# Fitting a Minibinder to a WYL Domain-Containing Protein

The surface this binder covers is mostly one long loop, in which prolines and other nonpolar side chains lie among charged and polar ones. It belongs to a WYL domain-containing protein from Thalassospira sp., and the binder is an 80-residue protein of four helices. All structures and outcomes here come from computation rather than measurement.

Target sequence: MDMLDFLEDAIDQMRVISITYAPGDRVIEPHALGRTRDGHYVLRAYQTSGATSSGKPEGWKLFRVDRIYDACGLDMKFEFPRPLYNPLDSAMRGGVIAHL

Starting binder: NFYDKFNPGSPAFKLYAQKSEELLRAFAEGRKTKKEVAKEFIAFLEEQKKHAEKDQAKAYQILIEHLKKVLAKLEAAKQN

Computed backbone of the complex, before any changes:
Amino acid sequence: MDMLDFLEDAIDQMRVISITYAPGDRVIEPHALGRTRDGHYVLRAYQTSGATSSGKPEGWKLFRVDRIYDACGLDMKFEFPRPLYNPLDSAMRGGVIAHL
Amino acid sequence: NFYDKFNPGSPAFKLYAQKSEELLRAFAEGRKTKKEVAKEFIAFLEEQKKHAEKDQAKAYQILIEHLKKVLAKLEAAKQN
Repeated sequence: MDMLDFLEDAIDQMRVISITYAPGDRVIEPHALGRTRDGHYVLRAYQTSGATSSGKPEGWKLFRVDRIYDACGLDMKFEFPRPLYNPLDSAMRGGVIAHL
Repeated sequence: NFYDKFNPGSPAFKLYAQKSEELLRAFAEGRKTKKEVAKEFIAFLEEQKKHAEKDQAKAYQILIEHLKKVLAKLEAAKQN
């Protein structure tokens, strides 16, 4: 299963996932997958724990899909979108591929 | 935060954020069921959509459709 298919499926199932994304592993709730205006695939997700470059390990994040080294599904689901979720994410001007 | 900069703080967006947190907390604390939260959130978003500008109304509609799918899955699982 390629990365885009995995992320789309995780969004559809509202599945909590772990990703390896510098500087380490992160536990996230994937909310939307799309493309930037320049054509880069990006994932909008709420991070619940793990590594961070910003010093805030919990909160909304935008991940470049081409920088995700590995991803796996966890045996957990999230039940609702996190507060401030916007399915018309302005980072996805190249088109939204999947959303909750 | 970064997300707030892309969704500037209007009074309507603040109300959405507050309602979302209230309902999610009630669910997490066992005070409301998934079905109750979904129904209440839909009712709130339908009312907010009436007063929203085009893009915000579209975002609310997408959220409403998601929550209706949640309700439909709950109804189907109950039958089985």

At the start, binder helix 2 runs along the target loop from Glu79 to Tyr85, helix 3 meets target Glu79 and Phe80, and helix 4 reaches across to target Pro87 and Leu88. Every substitution is in the binder, and each mutant is built on and compared with the template, the best design so far.

## 1. Ala17Val/Lys58Tyr

Should Ala17Val/Lys58Tyr be made, recognition of the target is predicted to deteriorate sharply. In the template, Ala17 of helix 2 rests against target Leu84, while Lys58 of helix 4 only grazes target Leu88. The mutant cannot be placed reliably on the target, so its contacts offer no explanation. Neither substitution is kept.

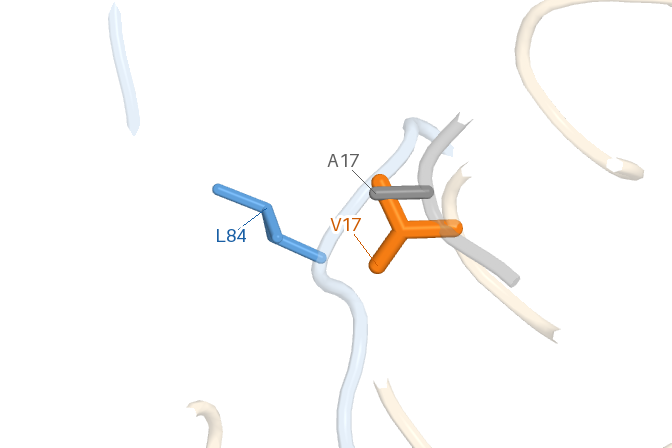
Ala17Val beside target Leu84, with the old side chain in gray, the new one in orange and the target residue in blue. Each close-up shows one of several predicted models, with close polar atoms joined by dashes; the text follows the consensus of the predictions, so the two can differ.

## 2. Val37Met/Lys58Met

The Val37Met/Lys58Met mutant is expected to be less able to bind the target. Val37, in helix 3, sits against target Phe80, where a longer, more flexible methionine may fit poorly. No dependable binding arrangement emerges, however, and the two substitutions cannot be separated. The template stands.

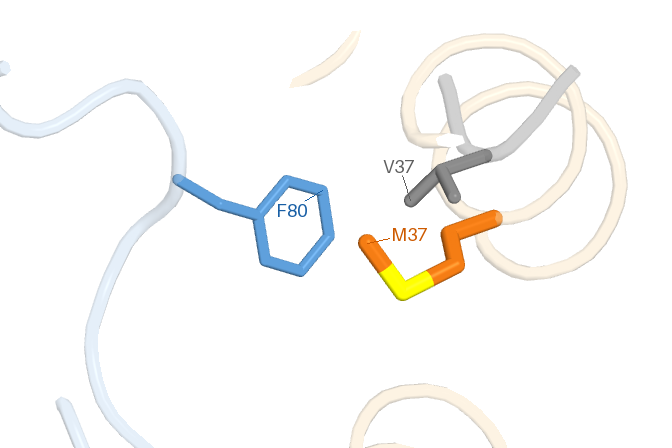
Val37Met beside target Phe80.

## 3. Ala17Val

Introducing Ala17Val alone lowers predicted binding, and the binder's placement is again uncertain. Branched valine may crowd target Leu84, and it is less suited to a helix than alanine. The loss is smaller than in mutant 1, suggesting that Lys58Tyr adds harm there. Ala17 stays.

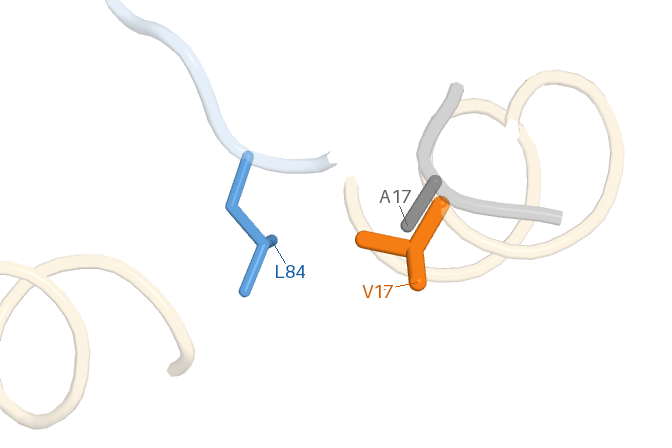
Ala17Val as a single substitution, with target Leu84.

## 4. Phe6Tyr/Leu24Tyr

For Phe6Tyr/Leu24Tyr, computed binding is higher. Leu24, in helix 2, lies against target Phe80 and Pro83. Tyrosine keeps both contacts and also reaches target Arg82, packing against it and forming a hydrogen bond. A ring with a polar tip plausibly suits a nonpolar patch bordered by arginine.

Position 6, in helix 1, makes no consistent contact before or after, so Tyr24 is the likelier contributor, although it is not tested alone. Elsewhere, binder Phe2 gains contact with target Asn86, while binder Ala17 and Lys34 lose their packing against target Leu84 and Glu79, respectively. This mutant becomes the template.

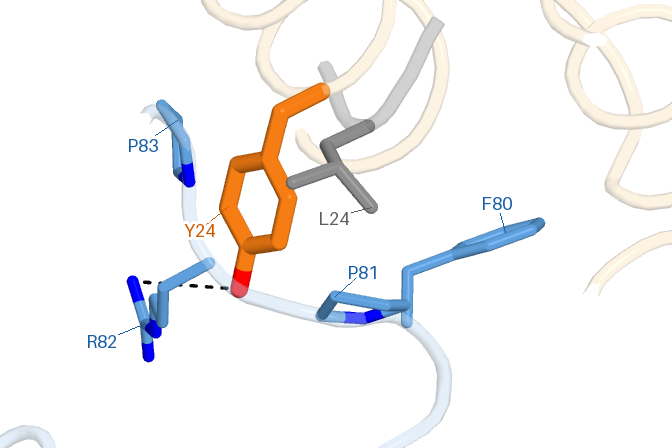
Leu24Tyr with target Phe80, Pro81, Arg82 and Pro83.

## 5. Phe2Thr

Should Phe2Thr be made, recognition is expected to continue essentially unaltered. Phe2, in helix 1, leans on target Asn86, whereas the smaller threonine finds no lasting partner. That contact therefore appears dispensable. With nothing gained, the template retains Phe2.

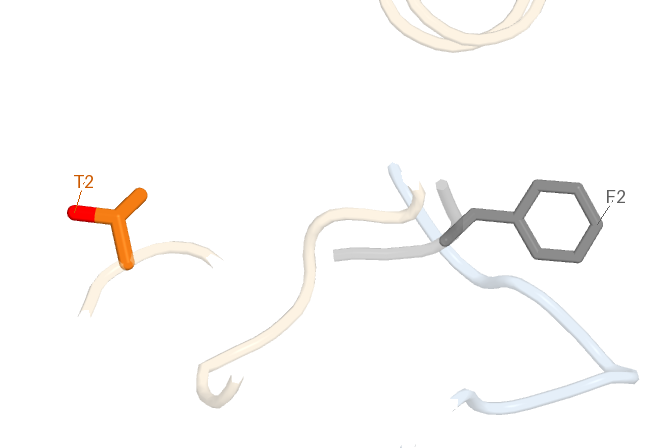
Phe2Thr, with the old binder laid onto the new pose and no target residue near enough to draw.

## 6. Phe13Val/Tyr16Met

Phe13Val/Tyr16Met is predicted to leave the binder far less able to bind. Both helix 2 rings press against target Leu84, and Tyr16 also hydrogen-bonds to the backbone of target Tyr85. Val13 scarcely reaches the leucine, Met16 makes no persistent contact, and binder Ile62 loses target His99. Losing both aromatic packing and a hydrogen bond probably explains the drop, though each substitution's share is unknown. Both are discarded.

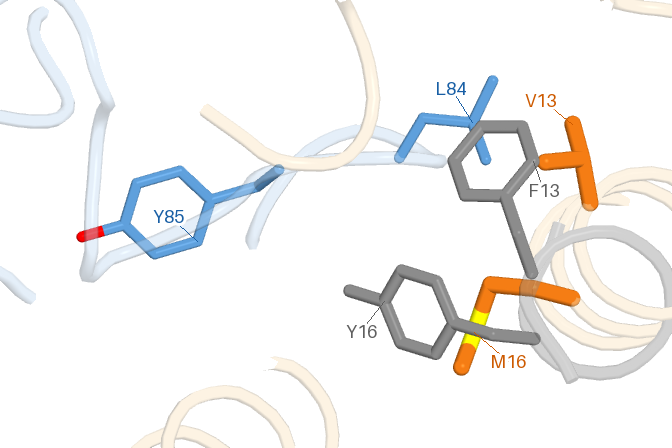
Phe13Val and Tyr16Met with target Leu84 and Tyr85.

## 7. Asn1Tyr/Tyr16Ile

Introducing Asn1Tyr/Tyr16Ile greatly lowers modelled binding. Asn1, at the binder's amino terminus, has no regular target contact, while isoleucine at 16 lacks the hydroxyl to bond with the backbone of target Tyr85. Together with mutant 6, this casts suspicion on the loss of Tyr16, but there is no trustworthy model of the new contacts. The template is unchanged.

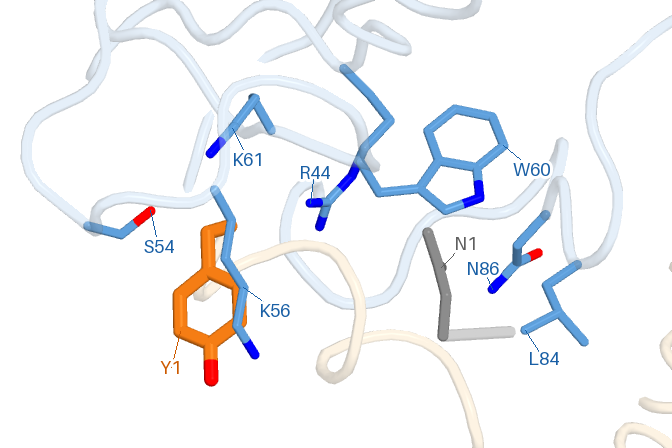
Asn1Tyr laid onto the earlier design's pose, with target residues including Arg44, Trp60, Leu84 and Asn86.

## 8. Val70Ile

For Val70Ile, predicted binding is higher. Val70, in helix 4, only brushes target Phe80; isoleucine, one carbon larger, packs against the ring. It probably fills a small gap while preserving the branched, nonpolar character of the position. Binder Glu21 also picks up contact with target Pro83. Ile70 joins the template.

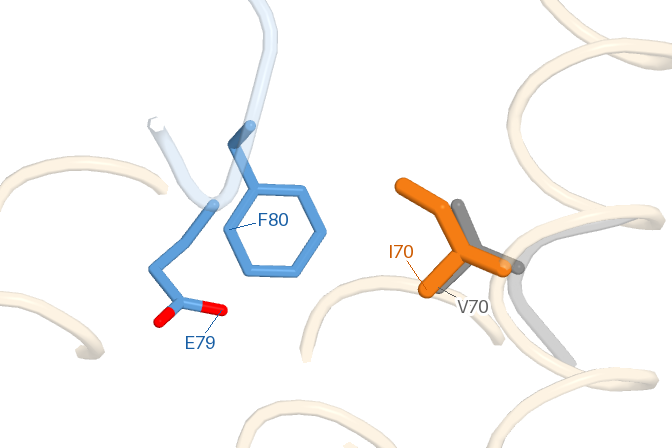
Val70Ile with target Glu79 and Phe80.

## 9. Tyr3Leu/Ser20Ala

Should Tyr3Leu/Ser20Ala be made, modelled recognition deteriorates severely. Position 3, in helix 1, has no stable contact in either form. Ser20, in helix 2, touches target Pro83 and hydrogen-bonds to the backbone of target Leu84. Alanine keeps the packing but has no hydroxyl for the bond, which is the likely cost. Added packing of binder Lys34 on target Glu79 and binder Leu63 on target Pro87 does not compensate, and the mutant is dropped.

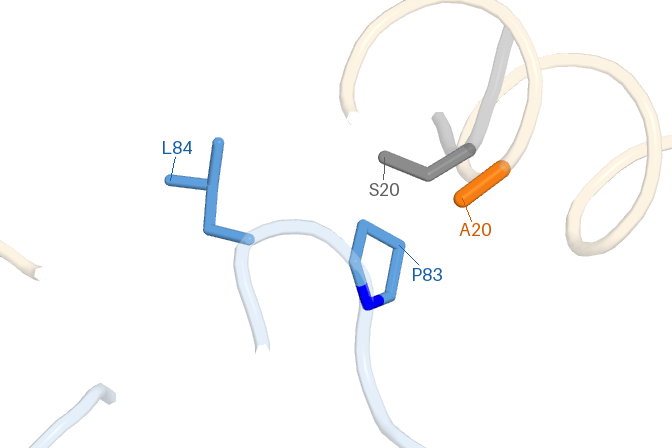
Ser20Ala with target Pro83 and Leu84.

## 10. Tyr3Leu/Gln79Leu

The Tyr3Leu/Gln79Leu mutant is expected to be better able to bind the target. Leu3 makes only glancing contact with target Leu84, and binder position 79, in the terminal loop, has no steady partner before or after. Binder Lys34 regains its packing against target Glu79, but the contacts do not clearly explain the gain. Both substitutions enter the template. Since Leu3 is acceptable here, Ser20Ala looks the more responsible for the loss in mutant 9.

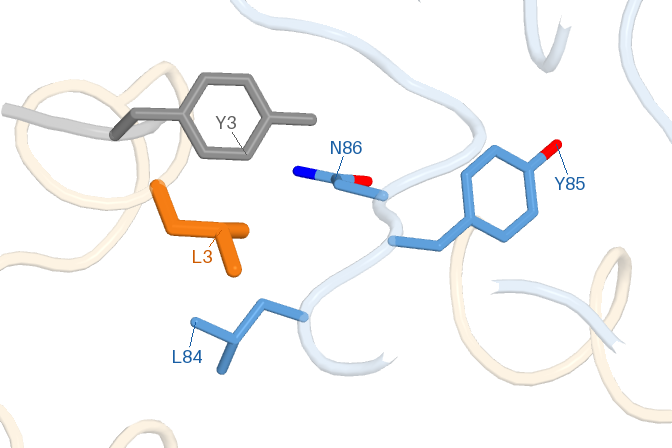
Tyr3Leu with target Leu84, Tyr85 and Asn86, the old binder laid onto the new pose.

## 11. Tyr6Phe/Lys58Glu

Introducing Tyr6Phe/Lys58Glu leaves predicted binding about intact. In the current template, Tyr6 meets target Asn86 and Lys58 meets target Leu88. Both replacements preserve these contacts, although binder Phe2 loses its own with Asn86. Unless their effects cancel, neither the hydroxyl at 6 nor the positive charge at 58 seems important. The template keeps Tyr6 and Lys58.

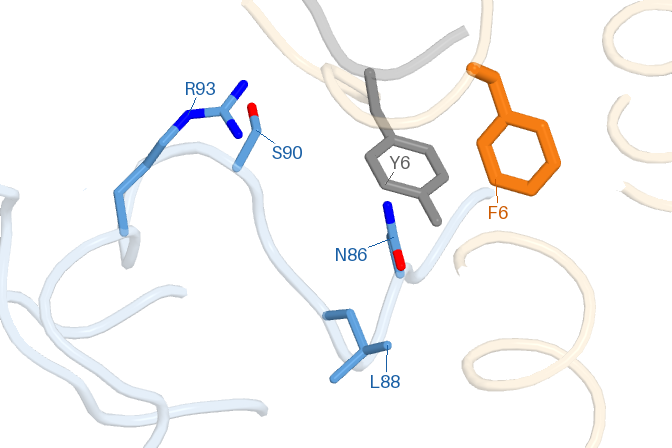
Tyr6Phe with target Asn86, Leu88, Ser90 and Arg93.

## 12. Lys34Ala

For Lys34Ala, computed binding is much lower. Lys34, in helix 3, lies along target Glu79 and Phe80 and forms a salt bridge with the glutamate. Alanine retains only packing against Glu79. The binder shifts: its Tyr24 loses target Phe80, its Lys58 and Ala59 leave target Leu88, and helix 4 makes new contacts with target Pro87 and His99. Lysine's length and charge thus appear to help position the whole binder, and it is retained.

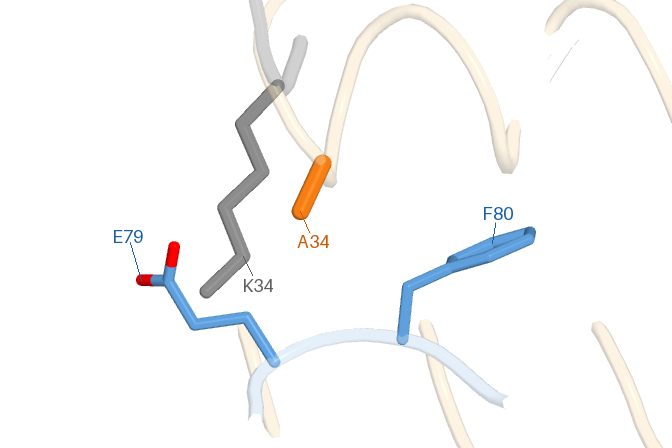
Lys34Ala with target Glu79 and Phe80.

## 13. Glu21Met

Should Glu21Met be made, predicted recognition continues much as before. At this helix 2 position, both side chains rest on target Pro83. The proline presumably needs only the carbon chain that both offer, whatever the charge at its end. Glu21 remains.

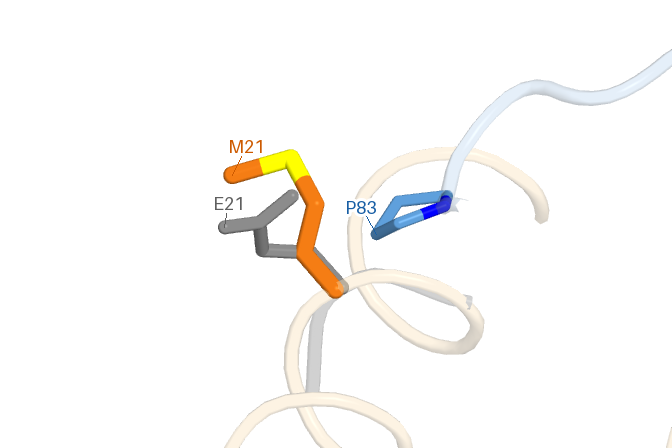
Glu21Met beside target Pro83.

## 14. Phe27Lys

Phe27Lys is predicted to leave the binder less able to bind. Phe27, in helix 2, covers target Glu79 and Phe80. Lysine touches only Phe80 and forms no salt bridge with the glutamate, so a broad ring seems more useful here than a complementary charge. A new hydrogen bond from binder Asp4 to target Ser90 does not make up the difference, and Phe27 stays.

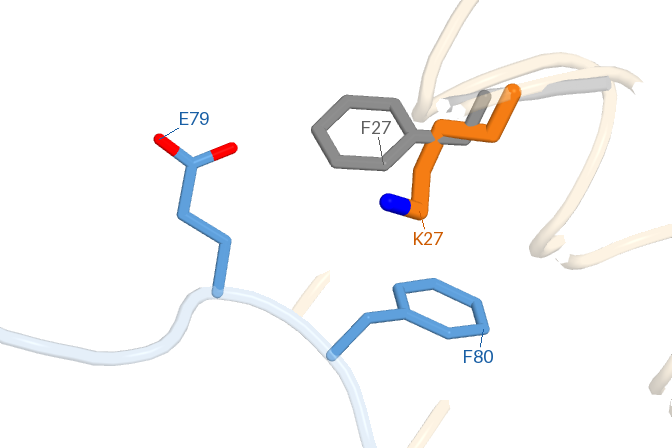
Phe27Lys with target Glu79 and Phe80.

## 15. Phe2Tyr/Lys34Trp

Introducing Phe2Tyr/Lys34Trp lowers expected binding steeply. Position 2 trades packing against target Tyr85 and Asn86 for a faint contact with target Arg44. Trp34 still meets target Phe80 and hydrogen-bonds to target Glu79, but the salt bridge is gone. The binder shifts, its Phe27 losing both of those residues and its Tyr24 losing target Pro81, while its Ala17 gains target Leu84. Mutants 5 and 12 point to the loss of lysine as the likelier cause. Neither substitution is kept.

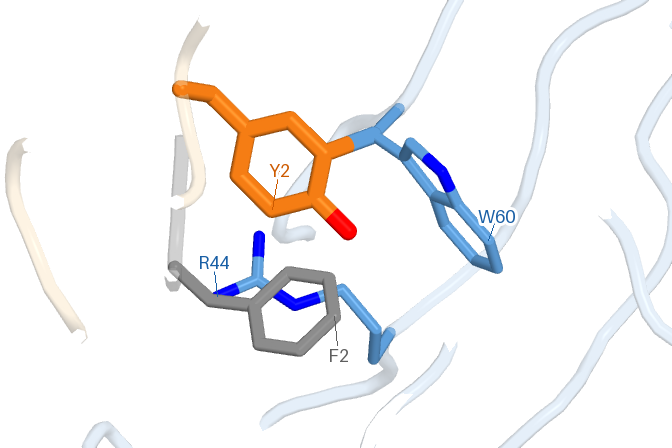
Phe2Tyr with target Arg44 and Trp60, the old binder laid onto the new pose.

## 16. Ala17Leu/Tyr24Leu

For Ala17Leu/Tyr24Leu, modelled binding is lower. Leu24 keeps target Phe80 and Pro83 but gives up Pro81 and Arg82, including the hydrogen bond. Leu17 packs against target Leu84 more fully than alanine, yet binder Ser20 loses its bond to that residue's backbone, and binder Ile62 loses target His99. Bulk at 17, shorter reach at 24, or both may be responsible. The template stands.

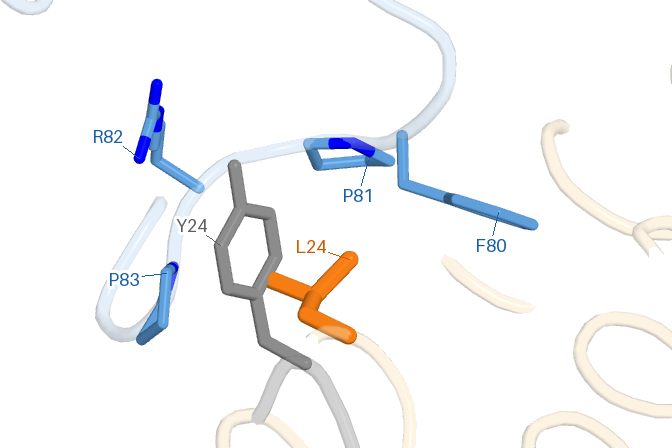
Tyr24Leu with target Phe80, Pro81, Arg82 and Pro83.

## The final design and what the target wants

The best design is mutant 10, which carries Tyr3Leu/Phe6Tyr/Leu24Tyr/Val70Ile/Gln79Leu and is predicted to bind far better than the starting binder, with a confidently modelled interface.

Final binder: NFLDKYNPGSPAFKLYAQKSEELYRAFAEGRKTKKEVAKEFIAFLEEQKKHAEKDQAKAYQILIEHLKKILAKLEAAKLN

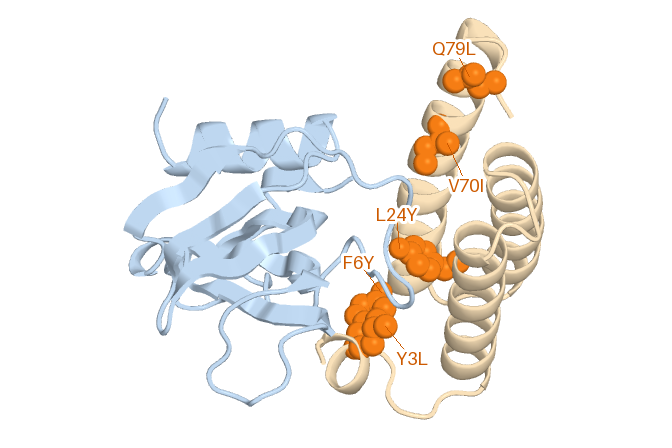
The final complex, with the target in pale blue, the binder in pale orange and side chains that differ from the start as orange spheres.

The predictions favor a binder that encloses target Phe80 with nonpolar side chains: a ring at 27 and aliphatic residues at 37, 38, 67 and 70, with isoleucine preferred to valine at 70. Beside this cluster, they favor lysine at 34 to pair with target Glu79, and probably tyrosine at 24 to reach target Arg82.

Further along the loop, paired substitutions suggest keeping aromatic residues at 13 and 16 against target Leu84, together with the hydroxyls of binder Tyr16 and Ser20, which bond to the target's backbone. Position 17 fares best as alanine. Binder positions 2 and 21, and apparently 6 and 58, tolerate some change.

The predictions disfavor removing the salt bridge, giving up the backbone hydrogen bonds, replacing the rings of helix 2 with nonaromatic side chains, and enlarging position 17.